Engineer: The target is a resolvase/invertase-type recombinase catalytic domain-containing protein from Actinomycetota: MMVRAAAYIRTESSSGLPSLEEQERAVETYAAQRGYELVATYRDIEAPGHLLYHKPALKEAINNIKELEEWEVLVVADPRCVSETPSALHEFVHKLSLYGNRLESPVKSWERLLEEMREYRRSMARKGG

The starting minibinder has 63 residues: MSEVERRARGYVRLDFGRGDFSNGERIATFARVGAESDELADEVFFVFLDHRFELRDARRAAQ

Predicted structure:
């Protein structure tokens, strides 16, 4: 059985993120290279980089974590598509890891995202006692 | 408990259940309440995320 993936694309013309067409190509190419089955693509066009709640397609990807559209891997062109806020991105990575899902991209591996998230959480634990 | 945590716990009692966009999500209410602060908006998202993944895991266990 192929690994099931969903793609998430967010554009914001002032952000330095790739264009819609570039992101569509990147996620499709990445999924093909890994042999993933792309079961859905979620798009937030001209959506803000902060505030996860204001990304309706990202929310829909979470809403659809169920049998027929269930995904193991969320593929993005760049993790900044999920959030421009580092603490929010780290918490998103943490949540996926708890539930056995992954966030992947051609520019930063899941393993690197986990390392960054763990470093962030150790830093916060040390400061908070 | 911080005010942000109390507000997020209140949102835990809101119905976030939606199989797709056609199932009656009250987007305007969630957007208005979630936009009061950056921390509150993200906490609401993560409560929603936990709820959806917990439902998936409960369904898997029942199969």

Where do they meet?

Analyst: The binder's third helix lies along a mostly helical site, with some contact from its second helix. The target offers hydrophobic residues, including Leu52, Tyr53, Ile62, Phe92 and Tyr99, alongside charged Lys59, Glu70 and Lys95. Every structure and outcome here comes from computation rather than experiment.

Engineer: Could A41D weaken the interaction with the target?

Analyst: Unlikely; predicted binding stays similar. Binder Ala41, in helix 3, rests against target Tyr53. Aspartate keeps that contact, hydrogen-bonds to the tyrosine's backbone and reaches target Leu51. The pose also shifts, and the added contacts bring no clear gain, so alanine stays.

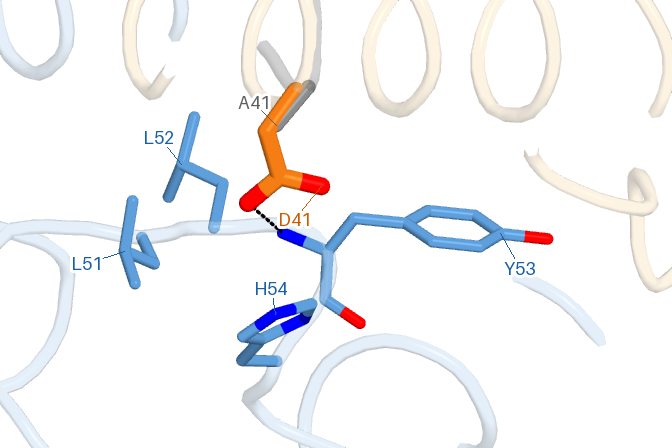
A41D, with the old side chain gray, the new one orange, and target Leu51, Leu52, Tyr53 and His54 blue. In every panel, a dashed line is a polar contact in that particular model; the text goes by what most predictions agree on, which may be fewer bonds.

Engineer: What's the effect of E25Y+R56I on binding?

Analyst: Negative, with a large predicted loss. Binder Glu25, in helix 2, has no consistent partner. Binder Arg56, in helix 3, lies against target Ile65, forms a salt bridge with Glu70, and hydrogen-bonds to Asn101 and the Tyr99 backbone. Isoleucine cannot supply those polar interactions, but this candidate has no reliable pose and doesn't separate the substitutions.

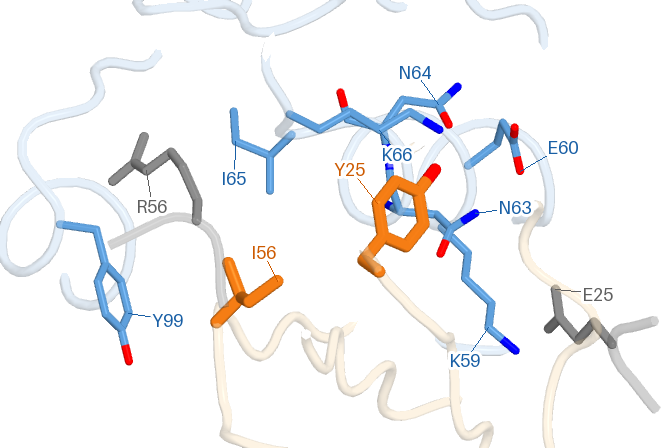
E25Y+R56I laid onto the earlier pose, with target residues including Lys59, Ile65 and Tyr99.

Engineer: If A31H were adopted, would it be worth keeping?

Analyst: Not especially; modelled binding barely changes. Binder Ala31, in helix 2, only grazes target Tyr53, and histidine finds no lasting contact, suggesting a peripheral position.

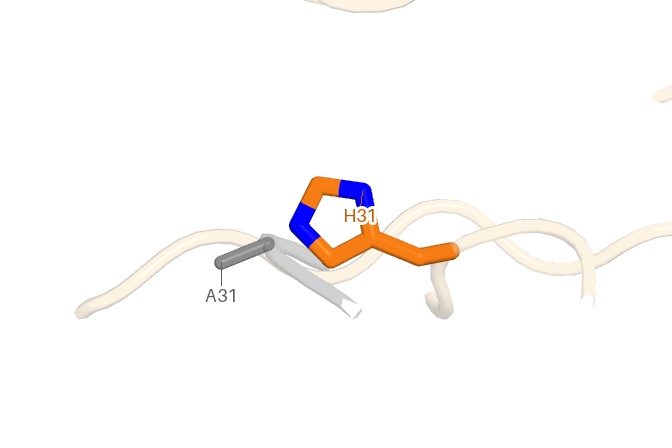
A31H, with the old binder laid onto the new pose.

Engineer: Could R56L weaken the interaction?

Analyst: Yes, it is predicted to weaken it greatly, and the binder can't be placed with confidence. Here binder Arg56 changes alone. Leucine offers hydrophobic bulk but no charge for target Glu70 or side-chain donors for Tyr99 and Asn101, so arginine's polar tip probably matters.

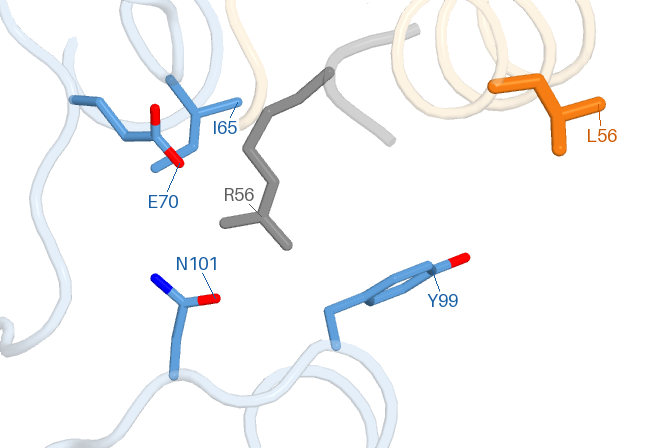
R56L laid onto the earlier pose, beside target Ile65, Glu70, Tyr99 and Asn101.

Engineer: What does F53W do to binding?

Analyst: Negative, by prediction. Binder Phe53, in helix 3, nestles among target Ile62, Ile65, Leu96, Tyr99 and Asn101. Tryptophan may be too large for that pocket, though without a dependable pose this remains an inference.

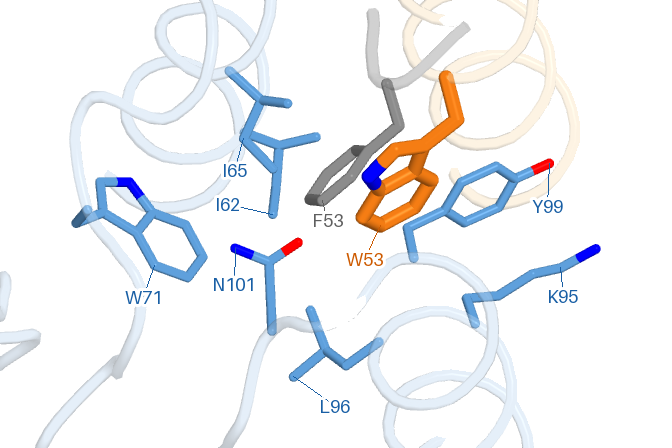
F53W among target residues including Ile62, Ile65, Leu96 and Tyr99.

Engineer: Would D50V be worth keeping?

Analyst: No, computed binding declines sharply, leaving no trustworthy pose. Binder Asp50, in helix 3, makes a salt bridge with target Lys95 and a hydrogen bond to Tyr99. Valine can make neither, which plausibly explains the loss. The starting sequence remains the best design so far.

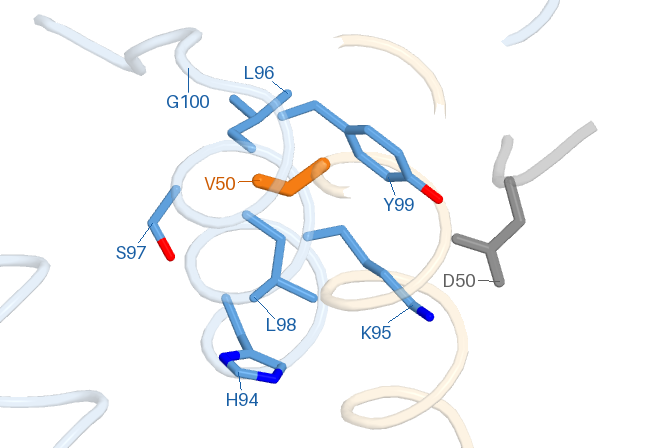
D50V laid onto the earlier pose, beside target His94 through Gly100.

Engineer: Could R26V+D42E weaken the interaction?

Analyst: Unlikely; it is expected to strengthen it greatly. In helix 2, binder Arg26 has no stable contact, whereas valine meets target Lys59 and removes a potentially repulsive charge. In helix 3, binder Asp42 touches target Leu51 and Leu52 and hydrogen-bonds to the latter's backbone. The longer glutamate keeps those interactions and also bonds to target Tyr53's backbone.

Elsewhere, binder Phe21 gains a backbone hydrogen bond to target Asn63, while helix 3 loses some packing. Neither substitution can be credited alone, and both carry forward.

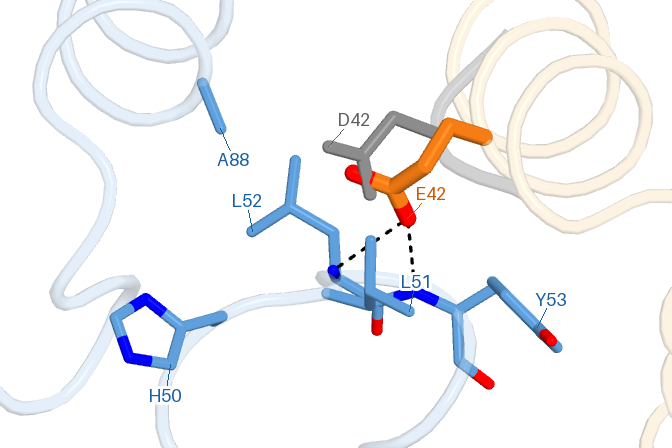
D42E beside target His50, Leu51, Leu52, Tyr53 and Ala88.

Engineer: What's the effect of R52G on that design?

Analyst: Negative, and heavily so in the prediction, with no reliable pose. Binder Arg52, in helix 3, leans on target Ile62 and Asn63 and hydrogen-bonds to the latter. Glycine removes the whole side chain and may also loosen the helix.

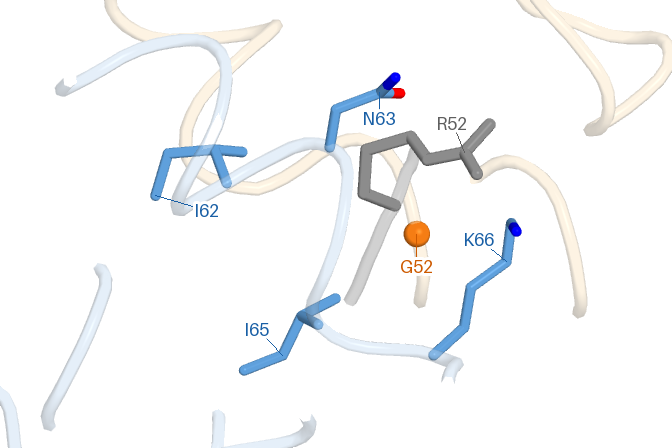
R52G laid onto the earlier pose, near target Ile62, Asn63, Ile65 and Lys66.

Engineer: If I27E were adopted, would it be worth keeping?

Analyst: Yes, predicted binding improves. Binder Ile27, in helix 2, touches target Pro56. Glutamate preserves that contact and adds a salt bridge to target Lys59, the likely source of the gain. Binder Asn23 also picks up a hydrogen bond to target Glu60. This becomes the best design so far.

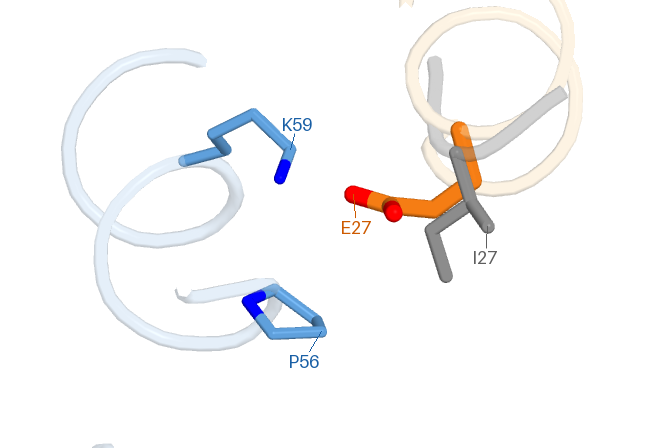
I27E beside target Pro56 and Lys59.

Engineer: Could F30I+E42K weaken the interaction?

Analyst: Yes, the modelled interaction is much weaker. At binder position 30, in helix 2, isoleucine touches target Tyr53 and Lys59 as phenylalanine does. Binder Lys42 touches only target Tyr53, losing glutamate's backbone hydrogen bonds and its packing against Leu51 and Leu52. Lysine cannot accept hydrogen bonds from backbone amides, making it a plausible cause, but the substitutions aren't separated.

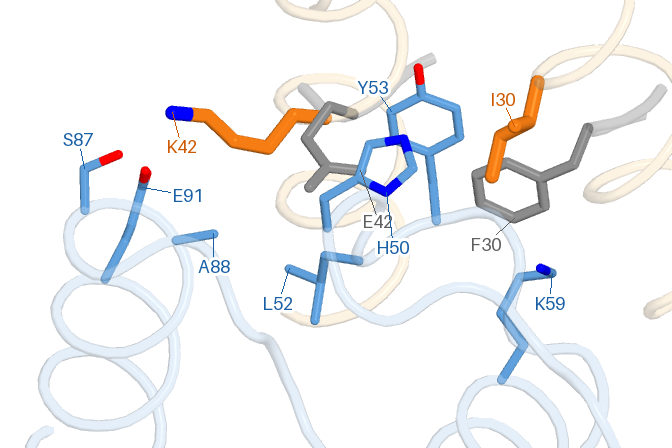
F30I+E42K with target residues including Leu52, Tyr53 and Lys59.

Engineer: And the effect of E27D?

Analyst: Neutral, as computed. The shorter binder Asp27 loses target Pro56 but holds the salt bridge to Lys59, suggesting that charge matters more than length here. Glutamate stays.

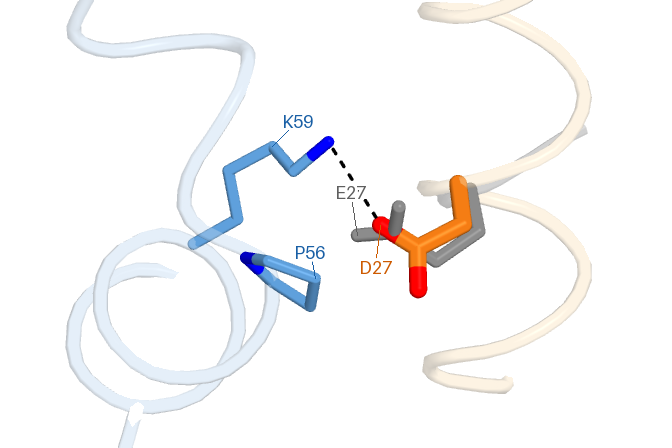
E27D beside target Pro56 and Lys59.

Engineer: Would R52V be worth keeping?

Analyst: Yes, binding is expected to improve. Binder Val52 gives up arginine's hydrogen bonds to target Asn63 but still sits against Ile62, Asn63 and Lys66, without placing a positive charge beside that lysine. Binder Phe21 now contacts target Asn63 and Lys66, moving its backbone hydrogen bond to the latter. Since glycine also removes the charge yet fares badly, the benefit probably requires some packing to remain. This substitution carries forward.

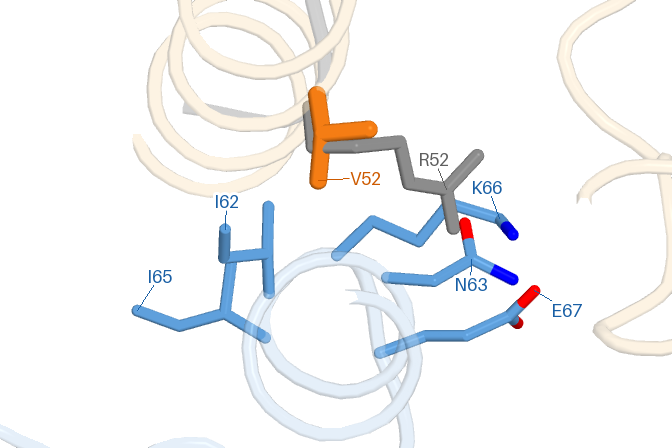
R52V near target Ile62, Asn63, Ile65, Lys66 and Glu67.

Engineer: Could F46L weaken the interaction?

Analyst: Unlikely; the prediction stays similar. Binder Phe46, in helix 3, contacts target Leu52, Glu91, Phe92 and Lys95. Leucine retains only Glu91 and Lys95, so the ring's extra reach appears dispensable. Without a gain, phenylalanine stays.

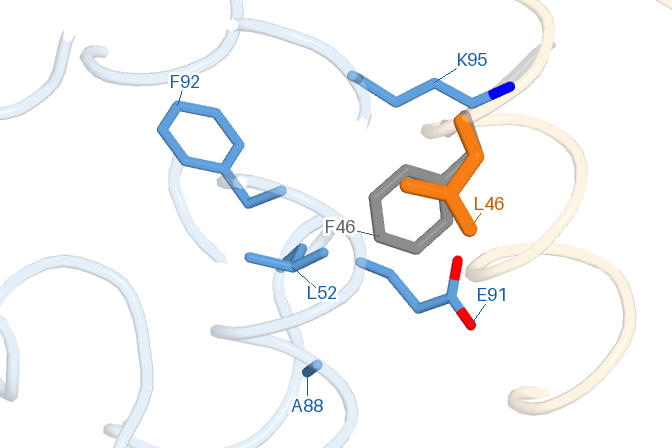
F46L near target Leu52, Ala88, Glu91, Phe92 and Lys95.

Engineer: What's the effect of E54K?

Analyst: Neutral, in the model. Either side chain at this helix 3 position merely brushes target Tyr99, which may be why reversing the charge matters little. It isn't adopted.

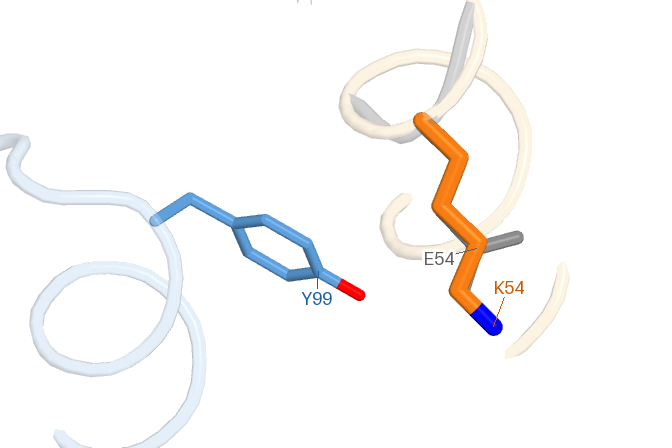
E54K beside target Tyr99.

Engineer: If L49A were adopted, would it be worth keeping?

Analyst: Not especially; predicted binding hardly moves. Binder Leu49, in helix 3, lies against target Ile62, Phe92, Lys95 and Tyr99, while alanine only skims Ile62. Binder Glu54 gains a hydrogen bond to target Tyr99, but the contacts don't really explain why losing so much packing is tolerated. Leucine stays.

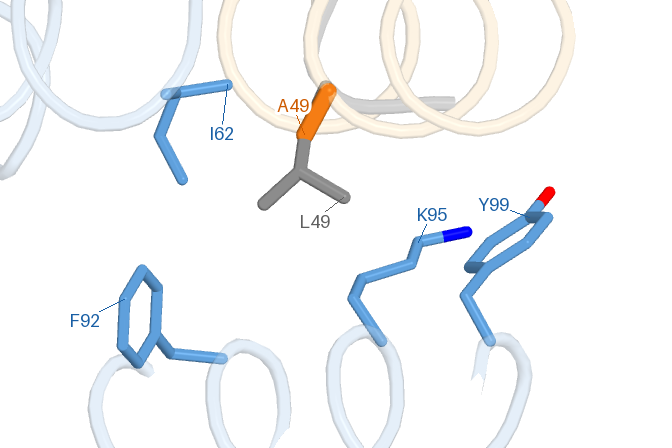
L49A among target Ile62, Phe92, Lys95 and Tyr99.

Engineer: Could F46D weaken the interaction?

Analyst: Unlikely; computed binding is about the same. Binder Asp46 trades the ring's packing for a salt bridge with target Lys95, which may compensate. As with leucine, an aromatic side chain seems optional here, but the substitution isn't kept.

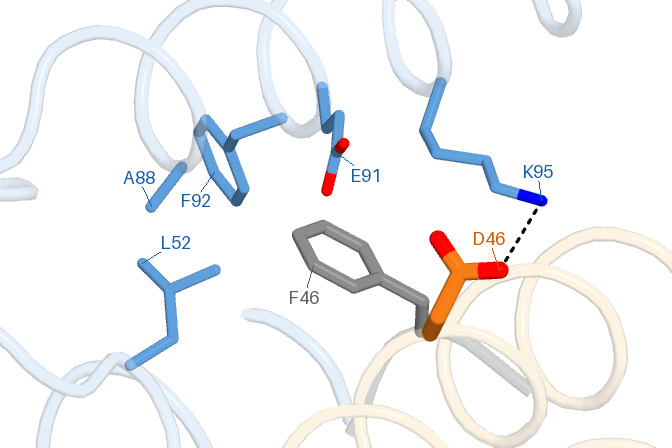
F46D near target Leu52, Ala88, Glu91, Phe92 and Lys95.

Engineer: Which candidate is best overall?

Analyst: The one carrying R26V+I27E+D42E+R52V, which has a confidently modelled interface and is predicted to bind far better than the start: MSEVERRARGYVRLDFGRGDFSNGEVEATFARVGAESDELAEEVFFVFLDHVFELRDARRAAQ

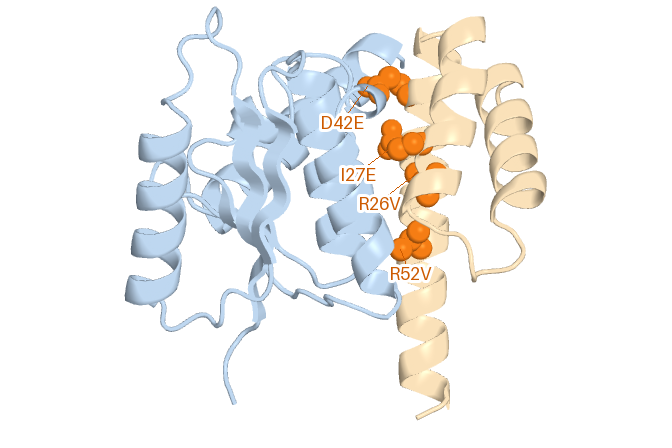
The whole final complex, with the target pale blue, the binder pale orange, and side chains that differ from the start as orange spheres.

Engineer: So what does this target want from a binder?

Analyst: On binder helix 3, the predictions favor Asp50 facing target Lys95 and Tyr99, Phe53 in the target's pocket around Ile62 and Leu96, and Arg56 reaching target Glu70. They also favor a compact hydrophobic residue at binder position 52, beside target Lys66, and an acidic one at 27, beside target Lys59. Binder Val26 and Glu42 are favored as a pair, with the glutamate bonding to the target's backbone at Leu52 and Tyr53. Binder Phe45 packs broadly, though no candidate tests it.

They disfavor valine at binder position 50, glycine at 52, tryptophan at 53, aliphatic residues at 56, and the F30I+E42K combination. The substitutions tried at 31, 41, 46, 49 and 54 change predicted binding little, so a well-connected residue isn't necessarily an essential one.